A binder for this site on a DUF222 domain-containing protein had to solve a problem of mixed chemistry. Nonpolar side chains lay among acidic and basic ones, and loops exposed backbone groups that would need new hydrogen-bond partners once water was displaced. The binder was a nanobody, and all structures and binding effects described here were computed, not measured.

Target sequence: MDDSQVWETLGLAQAAYIAATSPAYDQVLTDVADRIQATGSIGKADIGALLFWKRLRADTRWVPRLMTLEEPEVRAVTTNAVKAVTDGSLTVPEAAYAGRGALTPLPGFRTGDALASALLLAAAPERMAVYDRRARAGLMTLGRTLSAAPGRYGRYMALVEELRLLAQRNGHVWSARNVDVALYCLGGPNQLSA

Starting nanobody: EVQLVESGGGLVQAGESLRLSCAASGSTSGINMVGWYRQPPGKQREGVAAILSTGETDYAESVKGRFAISKANAKNTVYLQMNSLRPEDTAVYYCKVFRGFRDYWGQGTQVTVSS

Co-folded model of the target and the binder:
């Protein structure tokens, strides 16, 4: 696909998502983001809220381990992630790489990017985006591939930033979240594909 | 839940300057990005400038070097300084905020640049 075709597809998908989704669906995400902005960290209750928001079917082995950590231990780790993704001296991919890496000490965050990206999105709503298998499928619809090799979230956010800049060149001021909902819509059950 | 009021539009001659203001009220905590858009007569709305909560800014190529976006956090107000105005800058200018993972729009302010 050329850039014009990519932009047209992306714009239609974003519009379709907005038309189909109540703003109330994201209230949990908004409440968590507000608390992170106020505290500079992410607590256990908010991690649980984002697990719910993402509708993840958690493998439960790590959940009890996370819940037995003391709150200050969890917040010390998540503070580093929040600082990384809100650091304006880093590029978006650099911030994403550093923020994702900062979460690895927590039970449940060593591998996989879906819940981790939800935390990072809530920490930096204008800069970060959610990664999941639907977003990856959406990238594939646009002719982009994303391997599972280490550093995946940083590479994902590099692709998201490319698409955000494409929107800007076509006269649209988008956040990374505007891109991720478009990718999510494209990666769904063929809403915009033949 | 976020209310936006644009002001500062008007009629000016080419080469002159205007400063637009976007004042936000209501649920203004957690505003992550503010952007300016414009809709020229008979054309689609287009992005002009944006400022993130980090202070990072972004501009359309057609306005780089002439327009400057800034914010006054104590007033919940974002400004668009428009210098060296041209007749093709004539448009309704809209403020947009990104908050709560949704976009909110103002009602717009008219800018008319005569030759």
């Amino acid at each position: 696909m050329d850039d014009s075709q990519v932009w047209e597809t992306l714009g239609l998908a974003q519009a379709a998502y907005i038309a189909a989704t109540s703003p109330a669906y994201d209230q949990v995400l908004t409440d968590v983001a507000d608390r992170i902005q106020a505290t500079g960290s992410i607590g256990k209750a908010d991690i649980g809220a984002l697990l719910f928001w993402k509708r993840l079917r958690a493998d439960t082995r790590w959940v009890p381990r996370l819940m037995t950590l003391e709150e200050p231990e969890v917040r010390a780790v998540t503070t580093n992630a929040v600082k990384a993704v809100t650091d304006g001296s880093l590029t978006v991919p650099e911030a994403a790489y550093a923020g994702r890496g900062a979460l690895t000490p927590l039970p449940g965050f060593r591998t996989g990017d879906a819940l981790a990206s939800a935390l990072l999105l809530a920490a930096a709503p204008e800069r970060m985006a959610v990664y999941d298998r639907r977003a990856r499928a959406g990238l594939m619809t646009l002719g982009r591939t994303l391997s599972a090799a280490p550093g995946r979230y940083g590479r994902y956010m590099a692709l998201v930033e490319e698409l955000r800049l494409l929107a800007q060149r076509n006269g649209h001021v988008w956040s990374a979240r505007n891109v991720d909902v478009a990718l999510y819509c494209l990666g769904g059950p063929n809403q915009l594909s033949a | 839940e976020v209310q936006l009021v644009e002001s500062g539009g008007g009629l000016v001659q080419a080469g002159e300057s205007l400063r637009l203001s976007c004042a936000a009220s209501g649920s203004t905590s957690g505003i992550n990005m503010v952007g300016w858009y414009r809709q020229p007569p008979g054309k689609q709305r287009e992005g002009v400038a944006a400022i993130l909560s980090t202070g990072e800014t972004d501009y359309a190529e057609s306005v780089k070097g002439r327009f400057a976006i800034s914010k006054a956090n104590a007033k919940n107000t974002v400004y668009l300084q428009m210098n060296s105005l041209r007749p093709e800058d004539t448009a309704v200018y809209y403020c947009k905020v990104f908050r709560g993972f949704r976009d909110y729009w103002g009602q717009g302010t008219q800018v008319t640049v005569s030759s």

Residues were numbered sequentially along each chain, not by an antibody scheme. Each candidate was made by mutating the best nanobody so far, called the reference, and was compared with it.

The first candidate combined N32→P in CDR1 with G100→K in CDR3 and was predicted to strengthen binding. N32 had rested against target P125 and E126, whereas proline only grazed E126. Lysine packed against target T30, replacing the glycine's backbone hydrogen bond. Binder M33 and S53 gained backbone hydrogen bonds to target E126, although other contacts were lost, including the salt bridge from binder E56 to target R127. Proline may have stiffened the loop favorably, but neither mutation was tested alone. Both entered the reference.

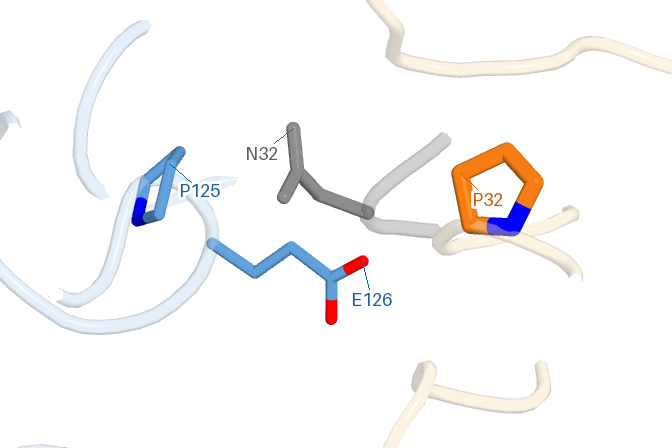
N32→P beside target P125 and E126, with the old side chain gray, the new one orange and target residues blue. The close-ups each come from a single predicted structure, whose polar contacts are dashed; a bond that most other predictions lack is treated as absent in the text.

F101→V, in CDR3, was predicted to weaken binding greatly. The phenyl ring had lain against a largely nonpolar patch formed by target L29, T30, A33, L121 and P125. With valine, the nanobody could not be placed reliably, perhaps because the short, branched side chain could not span that patch.

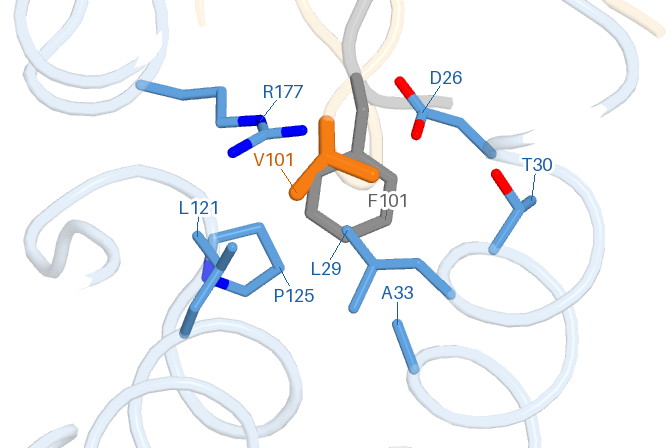
F101→V among target L29, T30, A33, L121 and P125.

A large predicted weakening followed K100→L. Lysine had packed on target T30, and the mutant had no dependable modelled position. Since glycine had also served here, charge was not essential; a branched, nonpolar side chain may simply have suited the polar surroundings poorly.

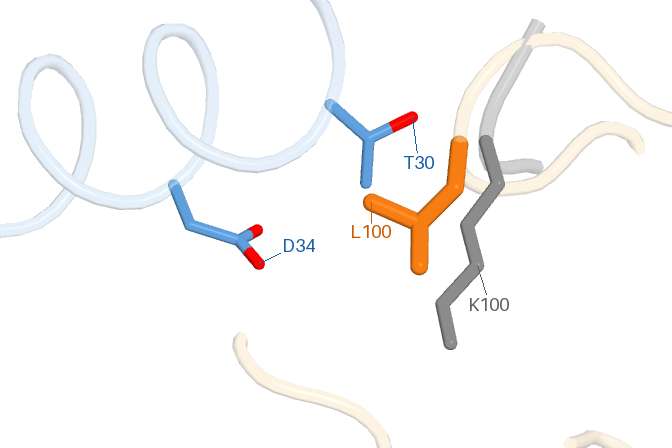
K100→L near target T30 and D34.

Pairing S53→P in CDR2 with D103→A in CDR3 was predicted to weaken binding severely. S53 had hydrogen-bonded to target E126 through both backbone and side chain, and D103 to target N178. Proline lacks a hydroxyl and a backbone NH, and alanine lacks a carboxylate, so either mutation could have been responsible. The resulting complex was uncertain.

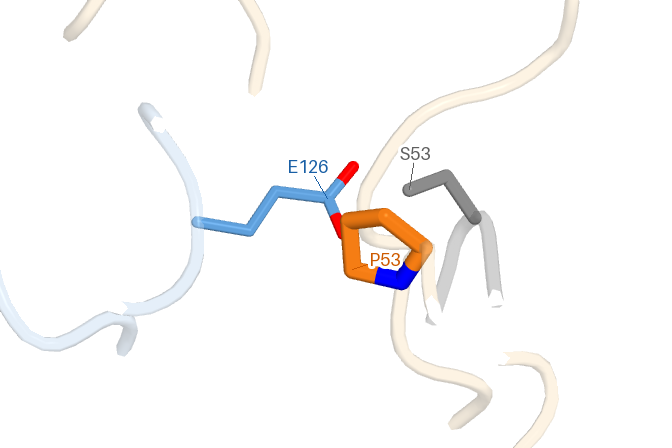
S53→P beside target E126, with the candidate laid onto the reference pose.

The CDR3 mutations F98→L and R102→Y together weakened predicted binding sharply. F98 had contacted target P125, S175 and R177, while R102 had lain along target I18 and P23 and hydrogen-bonded to the T21 backbone. Leucine offers less flat surface, and tyrosine is stiffer than arginine, but their effects could not be separated, and no credible arrangement emerged.

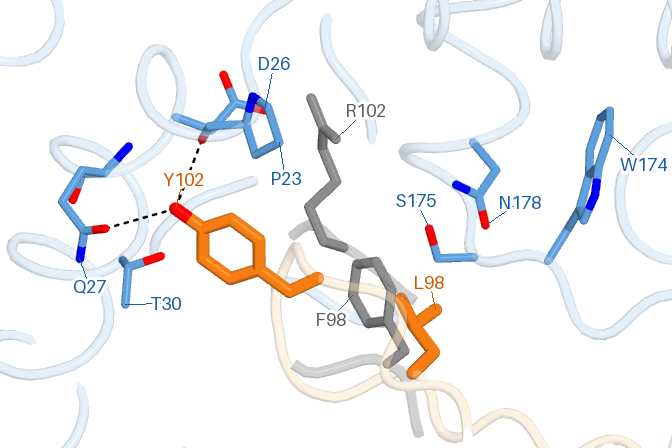
F98→L and R102→Y with target P23, D26, T30, W174 and S175.

With M33→S in CDR1 and D58→Q in CDR2, binding was expected to be much weaker. Methionine had packed against target E126, V173 and S175, and aspartate had hydrogen-bonded to target Q168. The new contacts were unresolved, so lost packing and lost negative charge both remained possible causes.

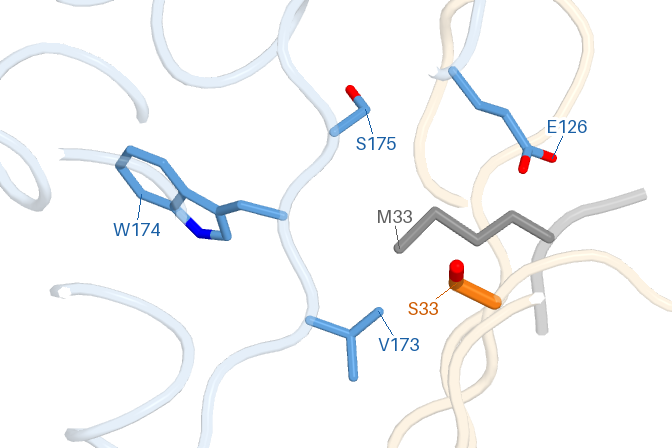
M33→S near target E126, V173, W174 and S175.

A50→E in CDR2, made with K96→N in CDR3, was predicted to weaken binding greatly. Both original residues had engaged target V173, alanine by packing and lysine by a hydrogen bond to its backbone. No trustworthy complex resulted. Glutamate may have forced charge against a nonpolar side chain, or asparagine may have been too short to keep the bond.

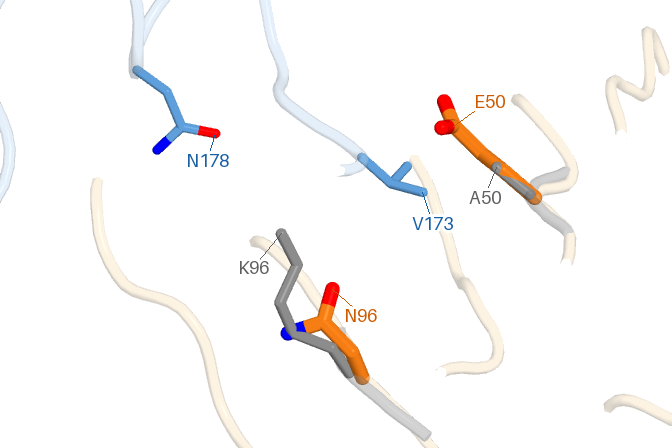
A50→E and K96→N near target V173 and N178, superimposed on the reference pose.

The candidate carrying S29→D in CDR1 and R102→N showed far weaker predicted binding. S29 had only brushed target Q37, which made the loss of arginine's reach to target I18, T21 and P23 the likelier cause. This remained an inference, since the mutations came together and the new geometry was uncertain.

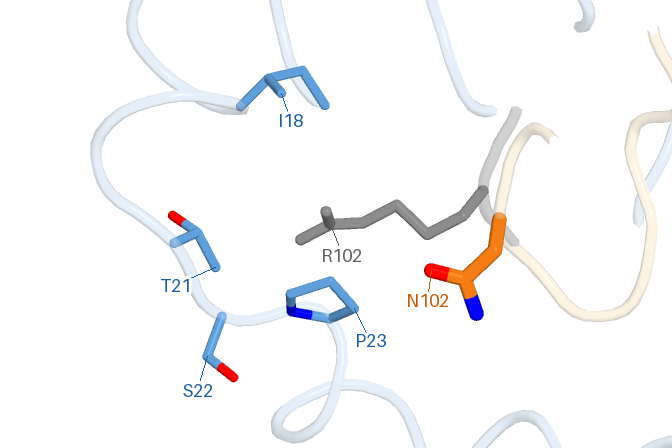
R102→N beside target I18, T21, S22 and P23.

F101→Y was predicted to weaken binding drastically. Tyrosine kept the ring that had covered target L29, A33 and L121, yet the nanobody had no well-defined placement. The added hydroxyl may have been crowded, or buried without a partner. Taken with valine, this suggested a patch sensitive to both size and polarity.

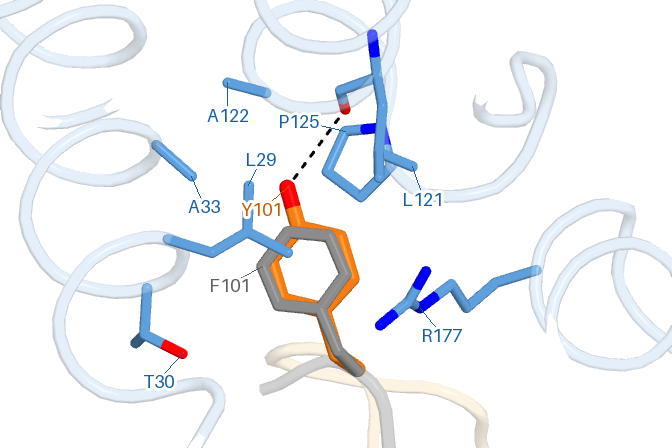
F101→Y among target L29, A33, L121, A122 and P125.

On its own, R102→G greatly weakened computed binding. Glycine removed the side chain that had packed on target I18 and P23 and bonded to the T21 backbone, and no reliable complex remained. This isolated the importance of position 102, although added loop flexibility may also have contributed.

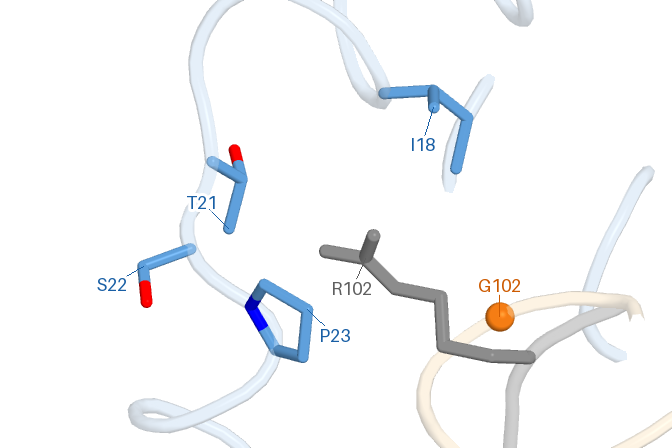
R102→G laid onto the reference pose, beside target I18, T21, S22 and P23.

K100→R left predicted binding essentially unchanged. Arginine kept the packing on target T30 and added a salt bridge to target D34, while binder R102 lost contact with target I18. The gain and loss may have cancelled, or the salt bridge may have barely repaid the cost of shedding water. The reference retained lysine.

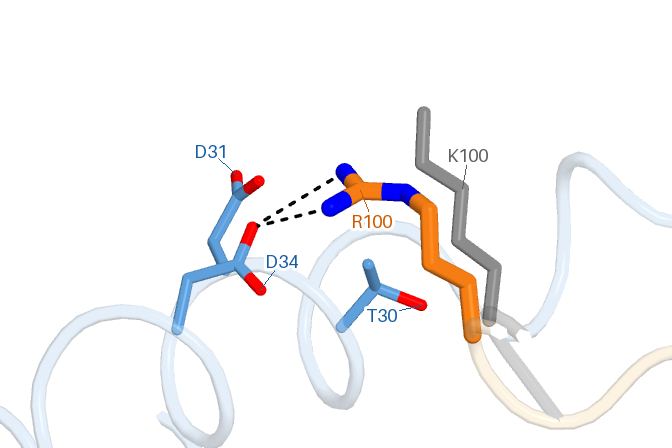
K100→R near target T30, D31 and D34.

Combining T57→L in CDR2 with R102→K was predicted to weaken binding severely. T57 had made no persistent target contact, whereas R102 had engaged target I18, T21 and P23. The candidate could not be positioned with confidence. Lysine's charge may have been no substitute for the flat guanidinium group, though an indirect effect of leucine could not be excluded.

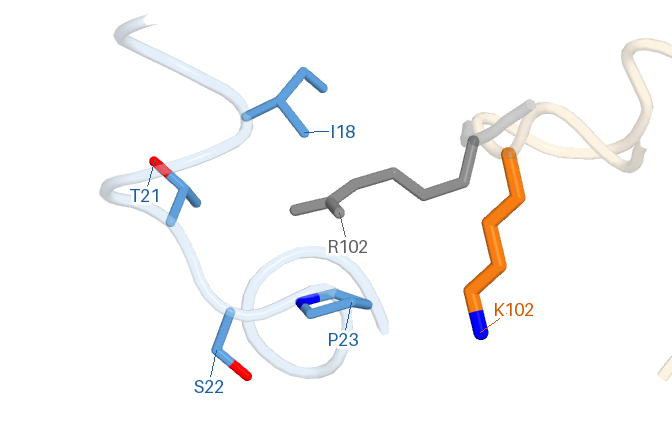
R102→K beside target I18, T21, S22 and P23.

For S53→H, the prediction was weaker binding, though by less than the earlier losses. Serine's hydrogen bonds to target E126 gave way to an uncertain interface. The rigid imidazole ring may have been unable to present a donor at the required angle.

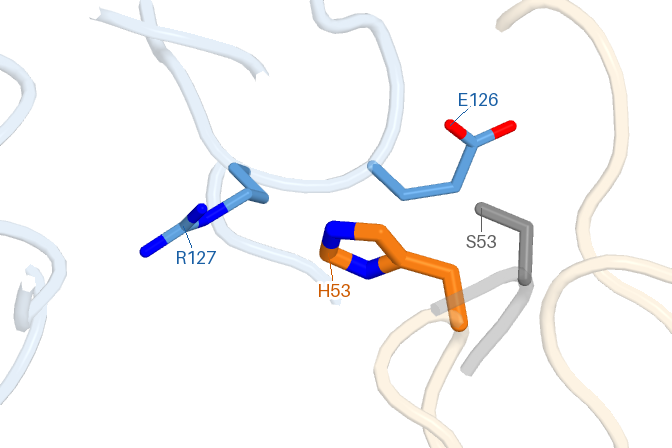
S53→H near target E126 and R127.

The adjacent CDR1 mutations P32→V and M33→F were predicted to weaken binding greatly. Proline had scarcely met target E126, while methionine had bonded to it through the backbone and packed on it and on target V173 and S175. A loosened loop or an ill-fitting ring was plausible, but no dependable structure distinguished them.

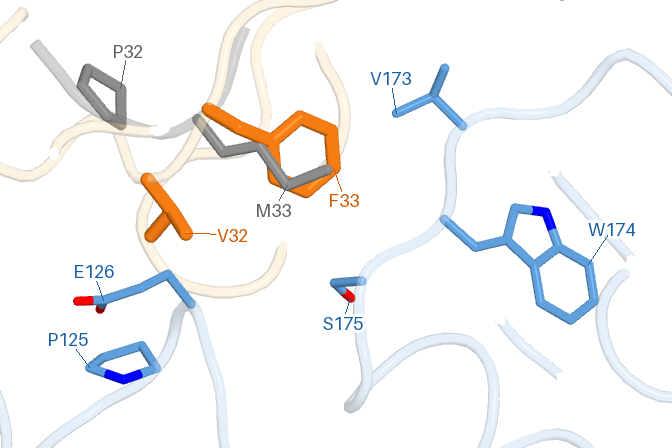
P32→V and M33→F with target P125, E126, V173, W174 and S175.

When F101→Y was joined by D103→S, predicted binding weakened sharply. The mutations altered both the ring on the target's nonpolar patch and the hydrogen-bond partner of target N178, leaving the complex poorly defined. Tyrosine alone had already caused a large loss, so little could be learned about serine.

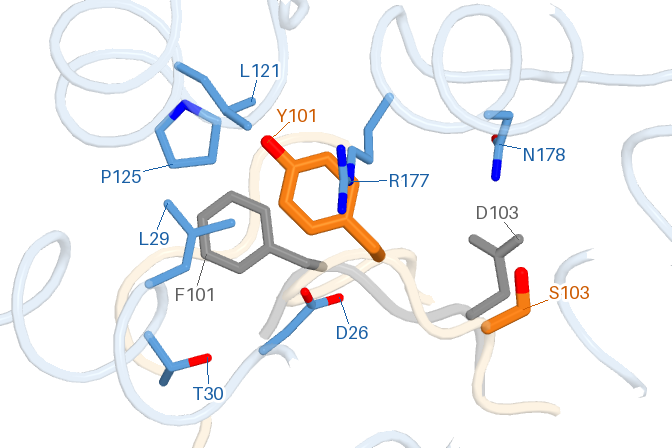
F101→Y and D103→S overlaid on the reference pose, near target L29, L121, P125, R177 and N178.

L52→R, in CDR2, was predicted to strengthen binding. Leucine had only skimmed target E126, whereas arginine hydrogen-bonded to the backbone of target W174. That bond may have outweighed both the nearby positive charge of target R164 and the lost hydrogen bond between binder D58 and target Q168. This candidate became the reference.

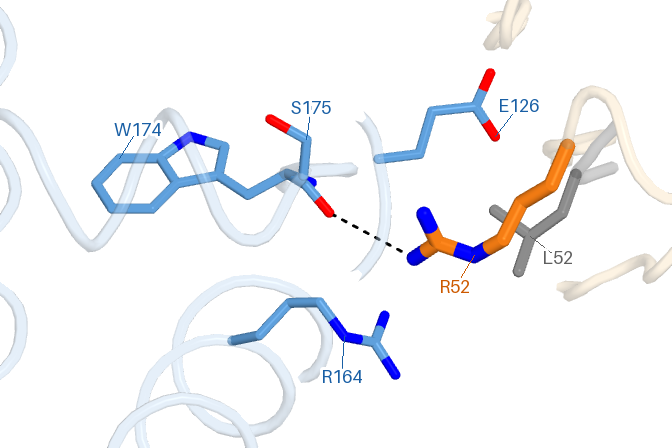
L52→R among target E126, R164, W174 and S175.

S53→R, together with R99→K in CDR3, strengthened predicted binding. Where serine had hydrogen-bonded to target E126, arginine packed against it, formed a salt bridge with it and hydrogen-bonded to target Q37. Its flexible, charged side chain may have reached partners that histidine could not. Position 99 had no lasting target contact immediately before or after, so the contacts pointed to R53 without proving it responsible. Both mutations were kept.

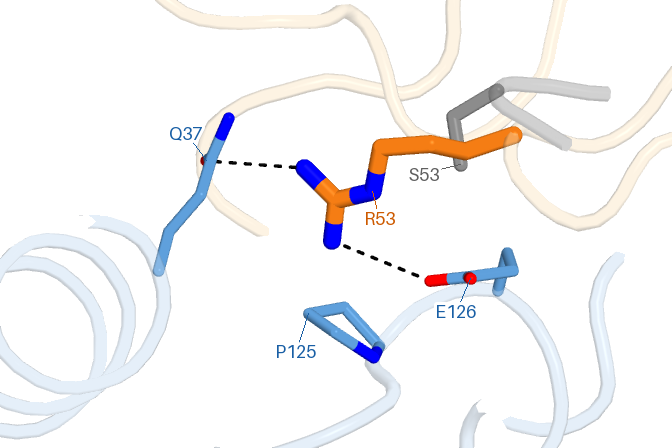
S53→R beside target Q37, P125 and E126.

The best design thus carried N32→P, L52→R, S53→R, R99→K and G100→K, and was predicted to bind far more strongly than the starting nanobody. In its confidently modelled interface, binder R52 formed a salt bridge with target E161 instead of bonding to W174, while lying near the like charges of target R127 and R164.

Final nanobody: EVQLVESGGGLVQAGESLRLSCAASGSTSGIPMVGWYRQPPGKQREGVAAIRRTGETDYAESVKGRFAISKANAKNTVYLQMNSLRPEDTAVYYCKVFKKFRDYWGQGTQVTVSS

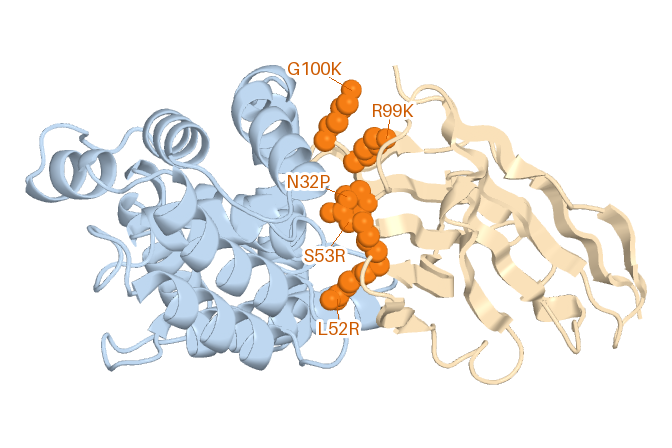
The whole final complex, with the target pale blue, the binder pale orange and side chains that differ from the start as orange spheres.

Overall, the predictions favored a binder anchored by CDR3, with phenylalanine at 101 on the patch around target L29 and L121, and arginine at 102 along target I18, T21 and P23. In CDR2 they favored long, positive side chains at 52 and, with less direct evidence, 53, within reach of target E161 and E126. Lysine and arginine served about equally at binder position 100. The favored design also held proline at 32, packed M33 and F98 against target S175, bonded Y37 and K96 to the backbone of target V173, and paired D103 with target N178, although none of these was tested singly.

The predictions disfavored valine or tyrosine at 101, leucine at 100, histidine at 53 and every candidate that replaced R102. Gains came from reworking lightly engaged or polar positions while the main packing contacts were left intact.